# Mutating an antibody Fv against a bacterial AMMECR1 domain-containing protein

Target, the AMMECR1 domain-containing protein: MLAPAEPFPVSSEEDALARLRPGVDGLILSYGRRRATFLPQVWESLADPRQFLAQLKLKAGLAADFWHPELTLARYGARKWKETSTTR

Starting Fv: VH: QVQLQQPGAELVKPGTSMKLSCKASGYTFTEEAMHWVKQRPGQGLEWIGMIDPEFLVIKYNENFKSKATLTVDKSSSTAYMQFSSLTSEDSAVYYCVRNDLPDPKSPRYGAYWGQGTTLTVSS VL: DIVLTQSPASLAVSLGQRATISCRASESVYGYGIDGLHWYQQKPGQPPKLLIFRASNRQSGIPVRFSGSGSRTDFTLTINPVEADDVATYYCHQTVQNPSTFGSGTKLEIK

Co-folded model of the target and the binder:
């Protein structure tokens, strides 16, 4: 059972690519009404973060190299509330 | 159609906190980000930040990161901006704004502004 | 941050003449295949009203006498012919990079 999606605020596409965790992160991409989701197992087919994100954009109906400041990401696939509690 | 309803004026004392509201109607609230803009006479227009109401992704202008907190209430389709501690420099008109995003199949773009809340911080 | 420099800061134009307002960006506002530069009109006591989006596209309901041109870093709003109702302050706005930024404004008056 996957944990609920949580906000994944990024300052740029390069920031997103640097912080994505291959094999771990499910990713939800939103740009207005355009939305697409990859479950974590998609990494088995798309191990490169740049390709993972490009294909997610294509699934949302966006160009593979698209980026916009209002594009938002959320992620799931790992339990985050235990980590948050531990760091208190 | 798309409407963003804001209170017209608020008068508050320095050092207090204040929560400005923006009630949206005429569209699906969670489909579009809500933006906030400050306008002081002589200072022009400044972008404060935006919030994605669905997944609560927030992006701030660095200049406002310690002053403002953006939130939403999905059940009432209302966006909020809360000030941490008000000073006279916070006196301004504050707008909530919803912009349409570029749609690859339709080049239309809309910008929908609330009427603005005139905030006066005075002792 | 992208700085938008408007000129002139104020402009007095006779009724029926052409007004030309320029906006120069400190770096290109071209992104994802379009220029993310928009023009607004603001009258006292009112919110800004969108006139032109993406450099040259007139918003629905805006008279044809308003037009926009330019690309990348240099943009122009043209009002031709100027009417009394056009007395307002005009702003350019870029949305290609956060923080989005506004020009300092151009105040249009009838002389």
């Amino acid at each position: 059972m996957l944990a609920p999606a949580e906000p994944f605020p990024v300052s740029s596409e390069e920031d997103a690519l640097a912080r994505l965790r291959p094999g771990v992160d499910g990713l939800i991409l939103s740009y207005g009404r355009r939305r697409a989701t990859f479950l974590p197992q998609v990494w088995e087919s798309l191990a490169d973060p740049r390709q993972f994100l490009a294909q997610l954009k294509l699934k949302a109906g966006l160009a593979a190299d698209f980026w916009h400041p209002e594009l938002t990401l959320a992620r799931y696939g790992a339990r985050k509330w235990k980590e948050t509690s531990t760091t208190r | 159609q798309v409407q963003l309803q804001q209170p017209g004026a608020e008068l508050v004392k320095p050092g207090t906190s204040m929560k400005l509201s923006c009630k949206a109607s005429g569209y699906t609230f969670t489909e579009e980000a809500m933006h906030w803009v400050k306008q002081r006479p002589g200072q022009g227009l400044e972008w404060i930040g935006m919030i994605d109401p669905e997944f609560l992704v927030i992006k701030y202008n660095e200049n406002f990161k310690s002053k403002a907190t953006l939130t939403v209430d999905k059940s009432s389709s209302t966006a909020y901006m809360q000030f941490s501690s008000l000073t006279s420099e916070d006196s301004a008109v504050y707008y909530c704004v919803r912009n349409d995003l570029p749609d690859p199949k339709s080049p239309r773009y809309g910008a929908y502004w609330g009427q603005g809340t005139t905030l006066t911080v005075s002792s | 941050d992208i700085v938008l420099t408007q000129s002139p800061a104020s402009l007095a134009v006779s009724l029926g003449q052409r007004a030309t307002i320029s906006c120069r960006a400190s770096e290109s506002v071209y992104g994802y295949g379009i220029d993310g530069l928009h023009w607004y009109q603001q009258k006292p006591g009112q919110p800004p009203k969108l006139l032109i989006f993406r450099a040259s596209n007139r918003q629905s309901g805006i008279p044809v006498r308003f037009s926009g041109s330019g690309s990348r870093t240099d943009f122009t709003l043209t009002i031709n012919p100027v009417e009394a109702d056009d007395v307002a302050t005009y702003y350019c706005h870029q949305t290609v990079q956060n923080p989005s930024t506004f020009g300092s404004g151009t105040k249009l008056e009838i002389k």

The site combined strand residues (target Ile28, Ser30, Tyr31, Arg34, Arg35 and Thr72 to Ala74) with loops (target Pro7 to Val10, Gly32, Arg33 and Phe66 to Leu71). Numbering is sequential along each chain, not a standard antibody scheme.

All structures and effects came from computation, not experiment. Each mutant was compared with the baseline, the best design up to that point, initially the starting Fv.

## 1. Heavy-chain Asp103Lys

Asp103 in CDR-H3 formed a salt bridge with target Arg34. Predicted affinity was about the same with lysine, so the baseline stayed. Lys103 packed against target Tyr31 instead, which may have offset the lost bridge.

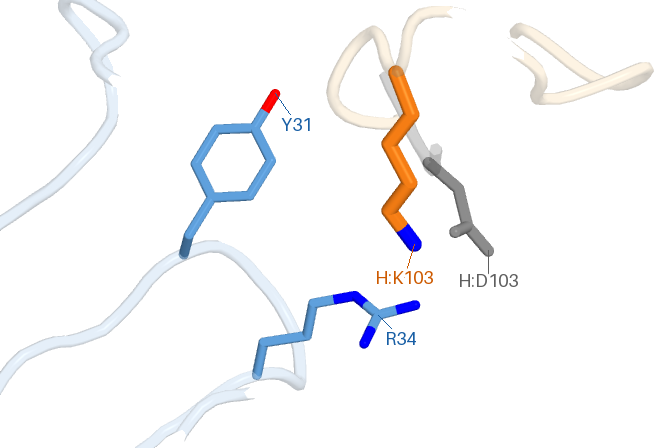
Heavy-chain Asp103Lys near target Tyr31 and Arg34, with the old binder laid onto the new pose (old side chain gray, new orange, target blue). Each close-up shows one of several predicted models, with close polar atoms joined by dashes; the text goes by what most predictions agree on, which may be fewer bonds.

## 2. Heavy-chain Val57Asn

Val57 in CDR-H2 rested against target Pro7, Pro9 and Thr72. The mutation was predicted to diminish binding sharply and was dropped. No reliable pose emerged, but a polar amide probably suited the nonpolar proline rings poorly.

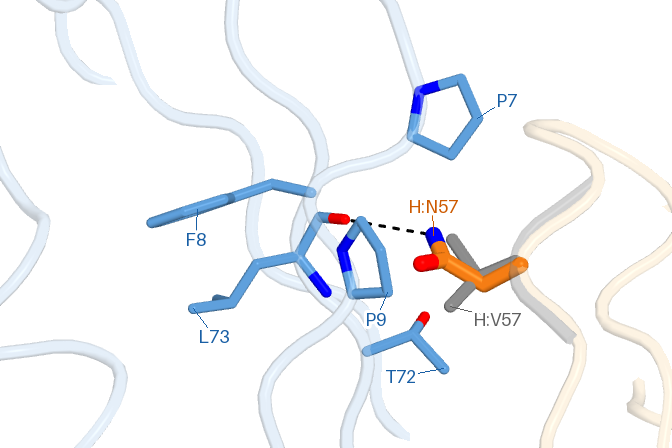
Heavy-chain Val57Asn with target Pro7, Pro9 and Thr72.

## 3. Light-chain Asn98Lys

Asn98 in CDR-L3 lay against target Pro69. The calculation strongly disfavored lysine, and the baseline stood. The mutant's placement was uncertain; a long, charged side chain may have fitted badly against the proline, despite target Glu70 nearby.

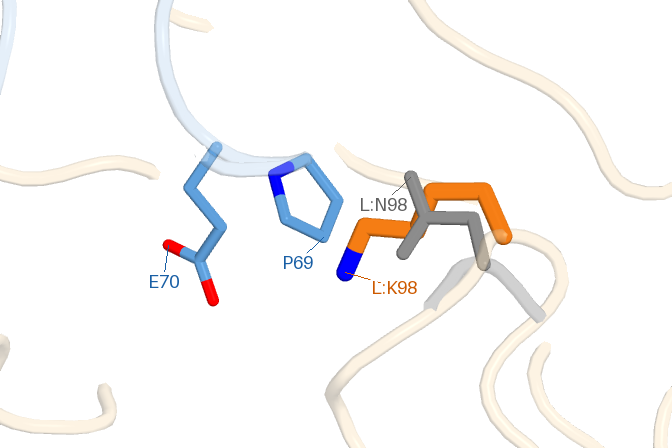
Light-chain Asn98Lys with target Pro69 and Glu70.

## 4. Heavy-chain Asn99Asp

Asn99 in CDR-H3 only grazed target Glu70. This mutant was expected to be a weaker binder and was set aside. It had no dependable pose, though repulsion between neighboring carboxylates was a plausible cause.

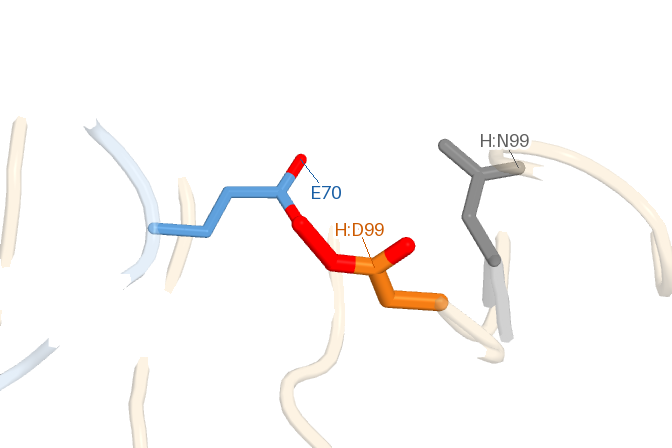
Heavy-chain Asn99Asp with target Glu70.

## 5. Heavy-chain Pro102Ile

Pro102 in CDR-H3 made marginal contact with target Tyr31. Predicted affinity was much lower with isoleucine, so proline stayed. The complex could not be modelled with confidence. Proline restricts the backbone, and its likely contribution was holding the loop in shape.

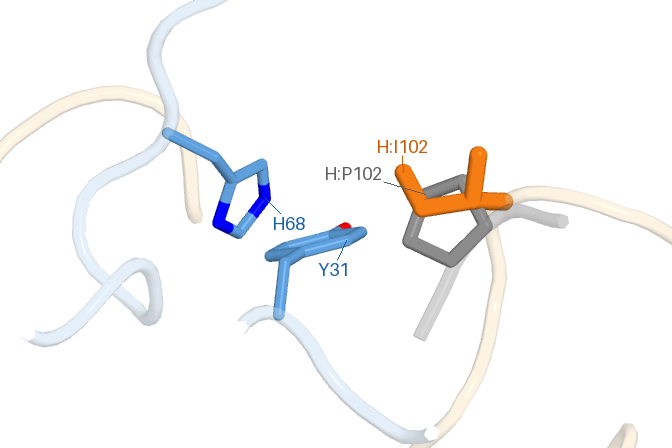
Heavy-chain Pro102Ile with target Tyr31 and His68.

## 6. Heavy-chain Met50Leu

Met50 in CDR-H2 packed against target Glu70. Leucine was computed to be unfavorable and was not kept. Its contacts remained unresolved, but a branched side chain may have fitted less easily than flexible methionine.

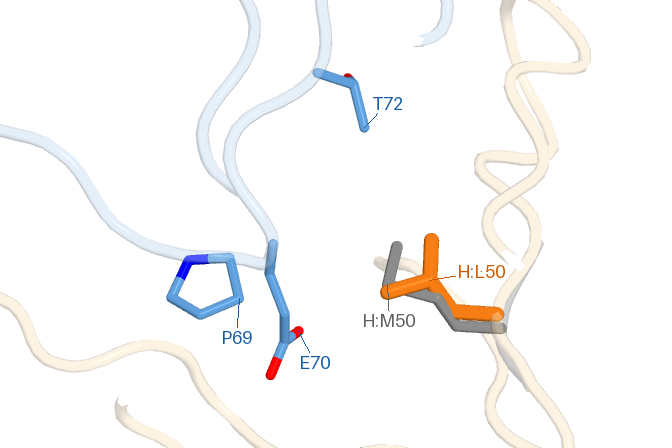
Heavy-chain Met50Leu with target Pro69, Glu70 and Thr72.

## 7. Heavy-chain Leu101Asp

Leu101 in CDR-H3 contacted target Tyr31 and Glu70. The calculation showed no real preference, leaving the baseline unchanged.

Asp101 traded that packing for a salt bridge with target Arg34. Heavy-chain Glu32 took over from Glu31 in bridging to target Arg33, heavy-chain Asn99 gained a hydrogen bond to target Glu70, and heavy-chain Arg98 came close to the like-charged target Arg33. Gains and losses apparently cancelled.

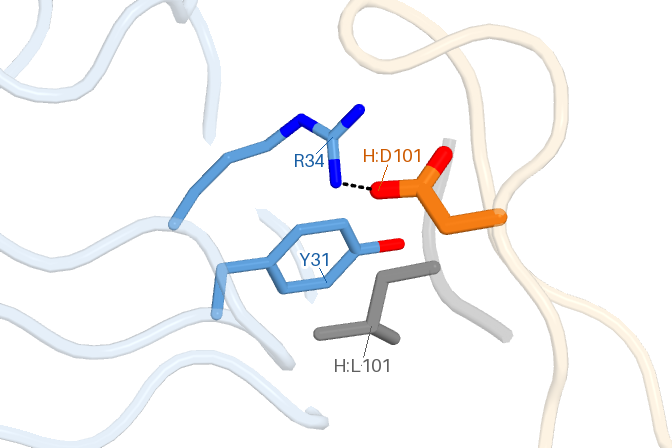
Heavy-chain Leu101Asp with target Tyr31 and Arg34, the old binder laid onto the new pose.

## 8. Heavy-chain Phe55Val

Phe55 in CDR-H2 covered target Ile28 and Ala74. Valine was predicted to diminish binding and was discarded. The resulting pose was unreliable, but valine was probably too short to cover this hydrophobic strand surface.

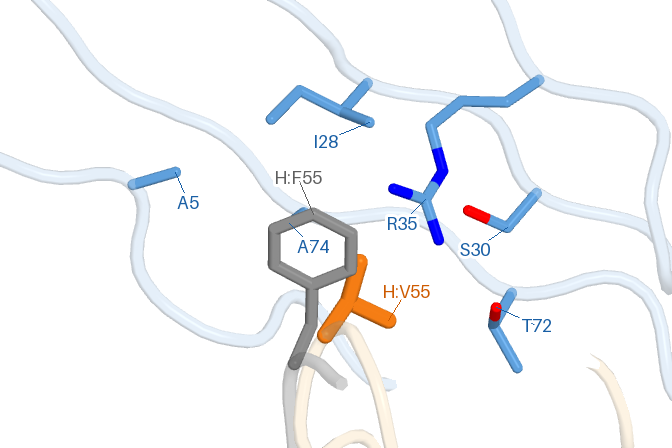
Heavy-chain Phe55Val with target Ile28, Ala74 and surrounding residues.

## 9. Heavy-chain Asp103Asn

This mutation removed the charge that paired Asp103 with target Arg34. Predicted affinity hardly moved, and aspartate remained. Asn103 made no lasting target contact, and light-chain Tyr32 lost its packing on target His68. Together with the lysine mutant, this suggested that the bridge contributed little.

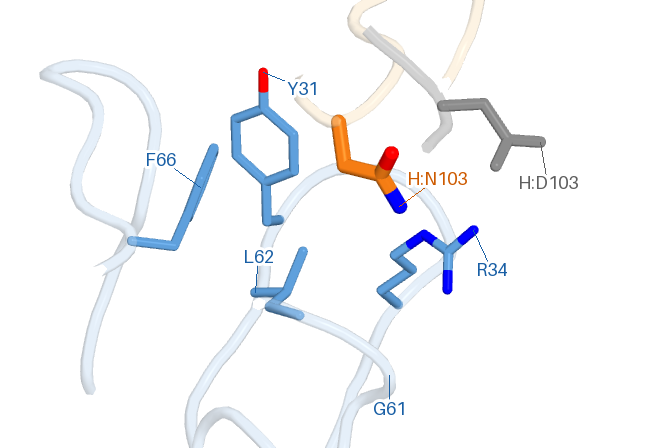
Heavy-chain Asp103Asn with target Tyr31, Arg34 and Phe66.

## 10. Light-chain Tyr32Phe

Tyr32 in CDR-L1 sat against target Trp67 and His68. Phenylalanine was computed to be neutral and was not adopted. It retained both contacts and added target Pro69, so the hydroxyl appeared dispensable.

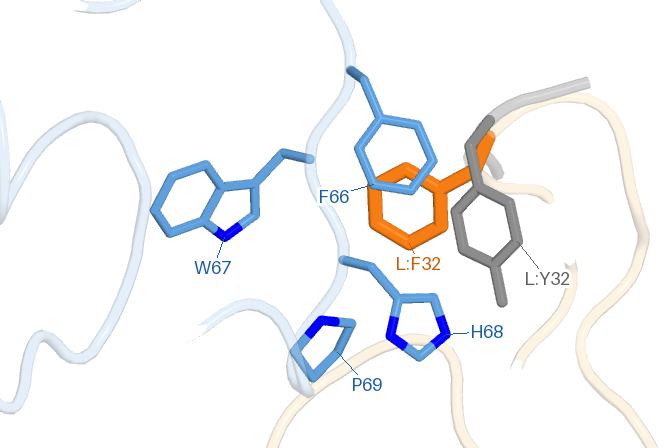
Light-chain Tyr32Phe with target Phe66 to Pro69.

## 11. Heavy-chain His35Val

His35 in CDR-H1 both packed against and hydrogen-bonded to target Glu70. A far weaker binder was expected with valine, so histidine stayed. No trustworthy pose was obtained. Valine's side chain cannot donate a hydrogen bond, which likely left the carboxylate short of a partner.

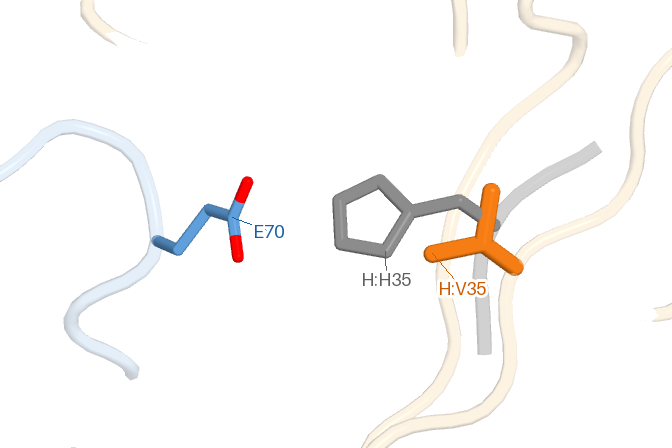
Heavy-chain His35Val with target Glu70.

## 12. Heavy-chain Glu32Tyr

Glu32 in CDR-H1 brushed target Gly32 and Arg33. The calculation favored tyrosine, and this mutant became the baseline. Tyr32 had no persistent target contact, so the contacts did not explain the gain. An indirect effect on loop shape or charge was possible.

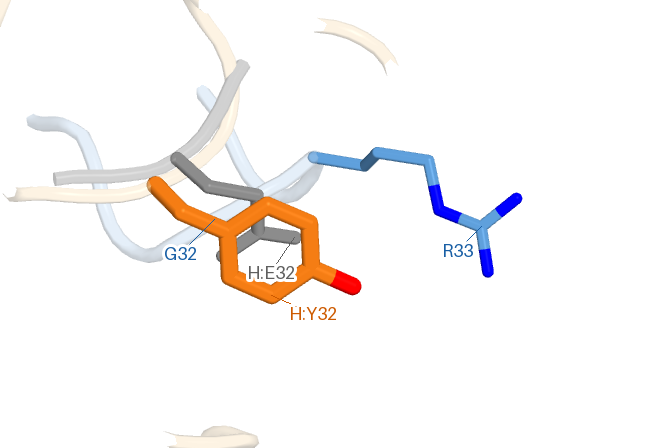
Heavy-chain Glu32Tyr with target Gly32 and Arg33.

## 13. Heavy-chain Ala33Asn

Ala33 in CDR-H1 scarcely reached target Glu70. Asparagine was predicted to boost binding and joined Glu32Tyr in the baseline. Asn33 hydrogen-bonded to both the backbone and side chain of target Glu70. Its amide probably helped by satisfying polar groups that a methyl could not.

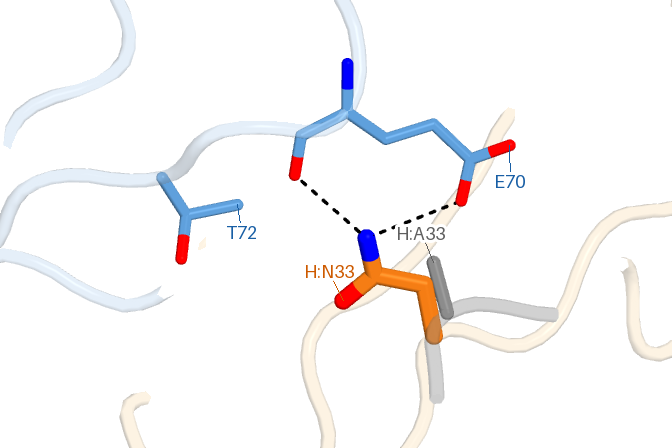
Heavy-chain Ala33Asn with target Glu70 and Thr72.

## 14. Heavy-chain Leu56Val

Leu56 in CDR-H2 lightly touched target Pro7. Predicted affinity was essentially unchanged, and leucine was retained. Val56 made the same glancing contact, as might be expected at the interface rim.

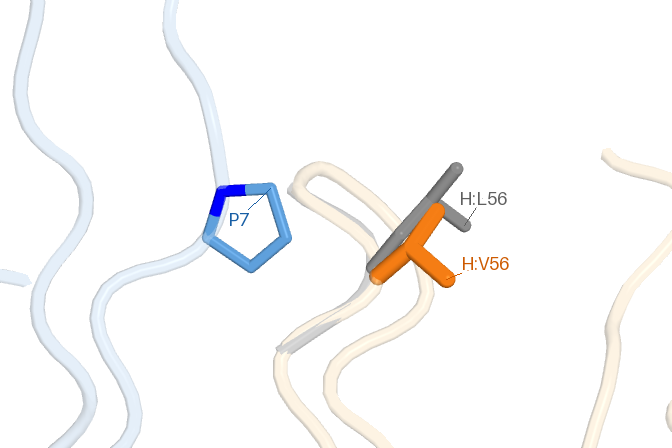
Heavy-chain Leu56Val with target Pro7.

## 15. Heavy-chain Val57Phe

Here an aromatic ring replaced the valine lying against target Pro7, Pro9 and Thr72. The change was computed to be highly unfavorable and was rejected. The pose was again uncertain. With asparagine also disfavored, the position seemed to need a side chain both compact and nonpolar.

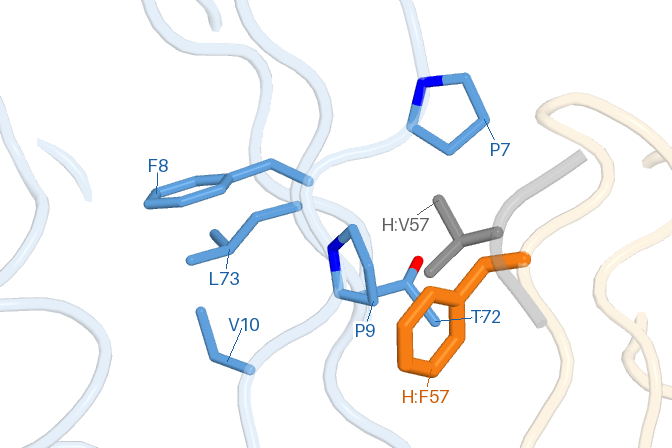
Heavy-chain Val57Phe with target Pro7 to Val10, Thr72 and Leu73.

## 16. Heavy-chain Leu101Tyr

The baseline still had Leu101 packed against target Tyr31 and Glu70. Predicted affinity was higher with tyrosine, which was carried forward. Tyr101 kept both contacts and reached target Gly32, while heavy-chain Met50 lost its packing on target Glu70. The broader ring likely covered more surface, whereas aspartate had only exchanged packing for polar contacts.

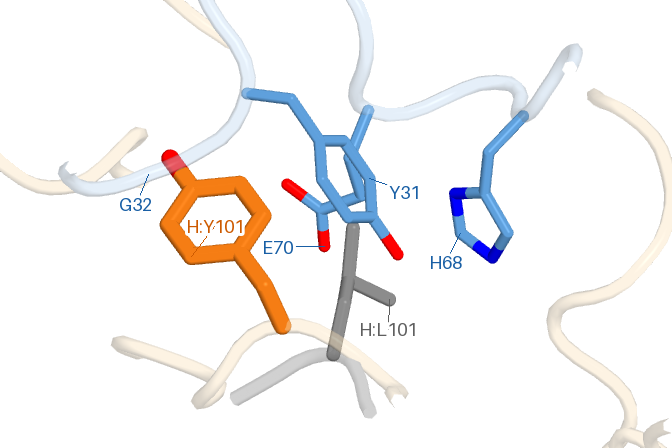
Heavy-chain Leu101Tyr with target Tyr31, Gly32, His68 and Glu70.

## 17. Heavy-chain Glu31Asp

Glu31 in CDR-H1 packed against target Arg33 and formed a salt bridge with it. Aspartate was neither favored nor disfavored by the calculation, so glutamate stayed. The shorter Asp31 kept the packing without the bridge, suggesting that this charge pair added little.

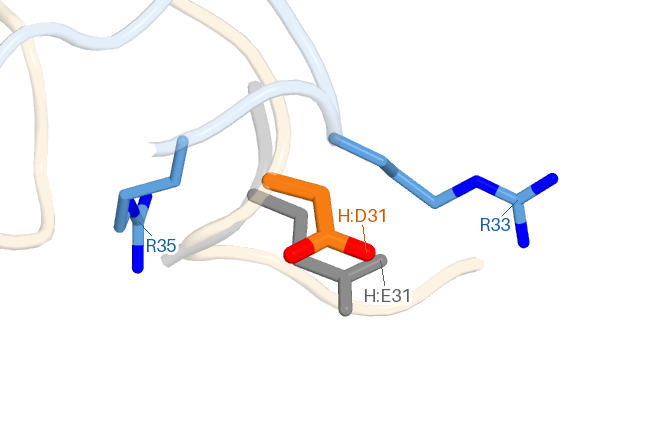
Heavy-chain Glu31Asp with target Arg33 and Arg35.

## The best design

Final Fv: VH: QVQLQQPGAELVKPGTSMKLSCKASGYTFTEYNMHWVKQRPGQGLEWIGMIDPEFLVIKYNENFKSKATLTVDKSSSTAYMQFSSLTSEDSAVYYCVRNDYPDPKSPRYGAYWGQGTTLTVSS VL: DIVLTQSPASLAVSLGQRATISCRASESVYGYGIDGLHWYQQKPGQPPKLLIFRASNRQSGIPVRFSGSGSRTDFTLTINPVEADDVATYYCHQTVQNPSTFGSGTKLEIK

The best design carried heavy-chain Glu32Tyr+Ala33Asn+Leu101Tyr. It was expected to be a much stronger binder than the starting Fv, and its interface was modelled with confidence.

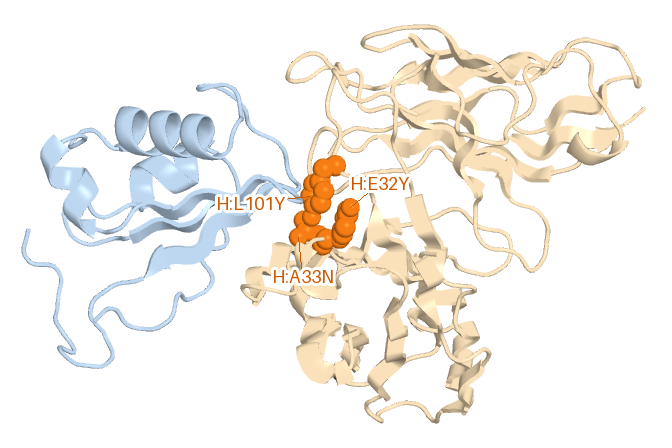
The final complex, with the target pale blue, the binder pale orange and the mutated side chains as orange spheres.

## What this target wants

The predictions favored hydrogen-bond donors around target Glu70, supplied by heavy-chain His35 and Asn33. They also favored well-fitted packing: compact, nonpolar heavy-chain Val57 against target Pro7, Pro9 and Thr72, large heavy-chain Phe55 over target Ile28 and Ala74, and aromatic heavy-chain Tyr101 across target Tyr31, Gly32 and Glu70. Tyrosine was preferred to glutamate at heavy-chain position 32 for unclear reasons, while either tyrosine or phenylalanine served at light-chain position 32.

Heavy-chain Asp52 hydrogen-bonded to target Thr72, and heavy-chain Lys59 to the backbone of target Pro69 and Leu71, but neither was tested. The salt bridges to target Arg33 and Arg34 could each be lost at little predicted cost.

The calculations argued against removing the donor at heavy-chain His35, putting an acid at heavy-chain Asn99, shrinking heavy-chain Phe55, or making heavy-chain Val57 polar or bulky. They also favored keeping heavy-chain Pro102 over isoleucine, heavy-chain Met50 over leucine, and light-chain Asn98 over lysine.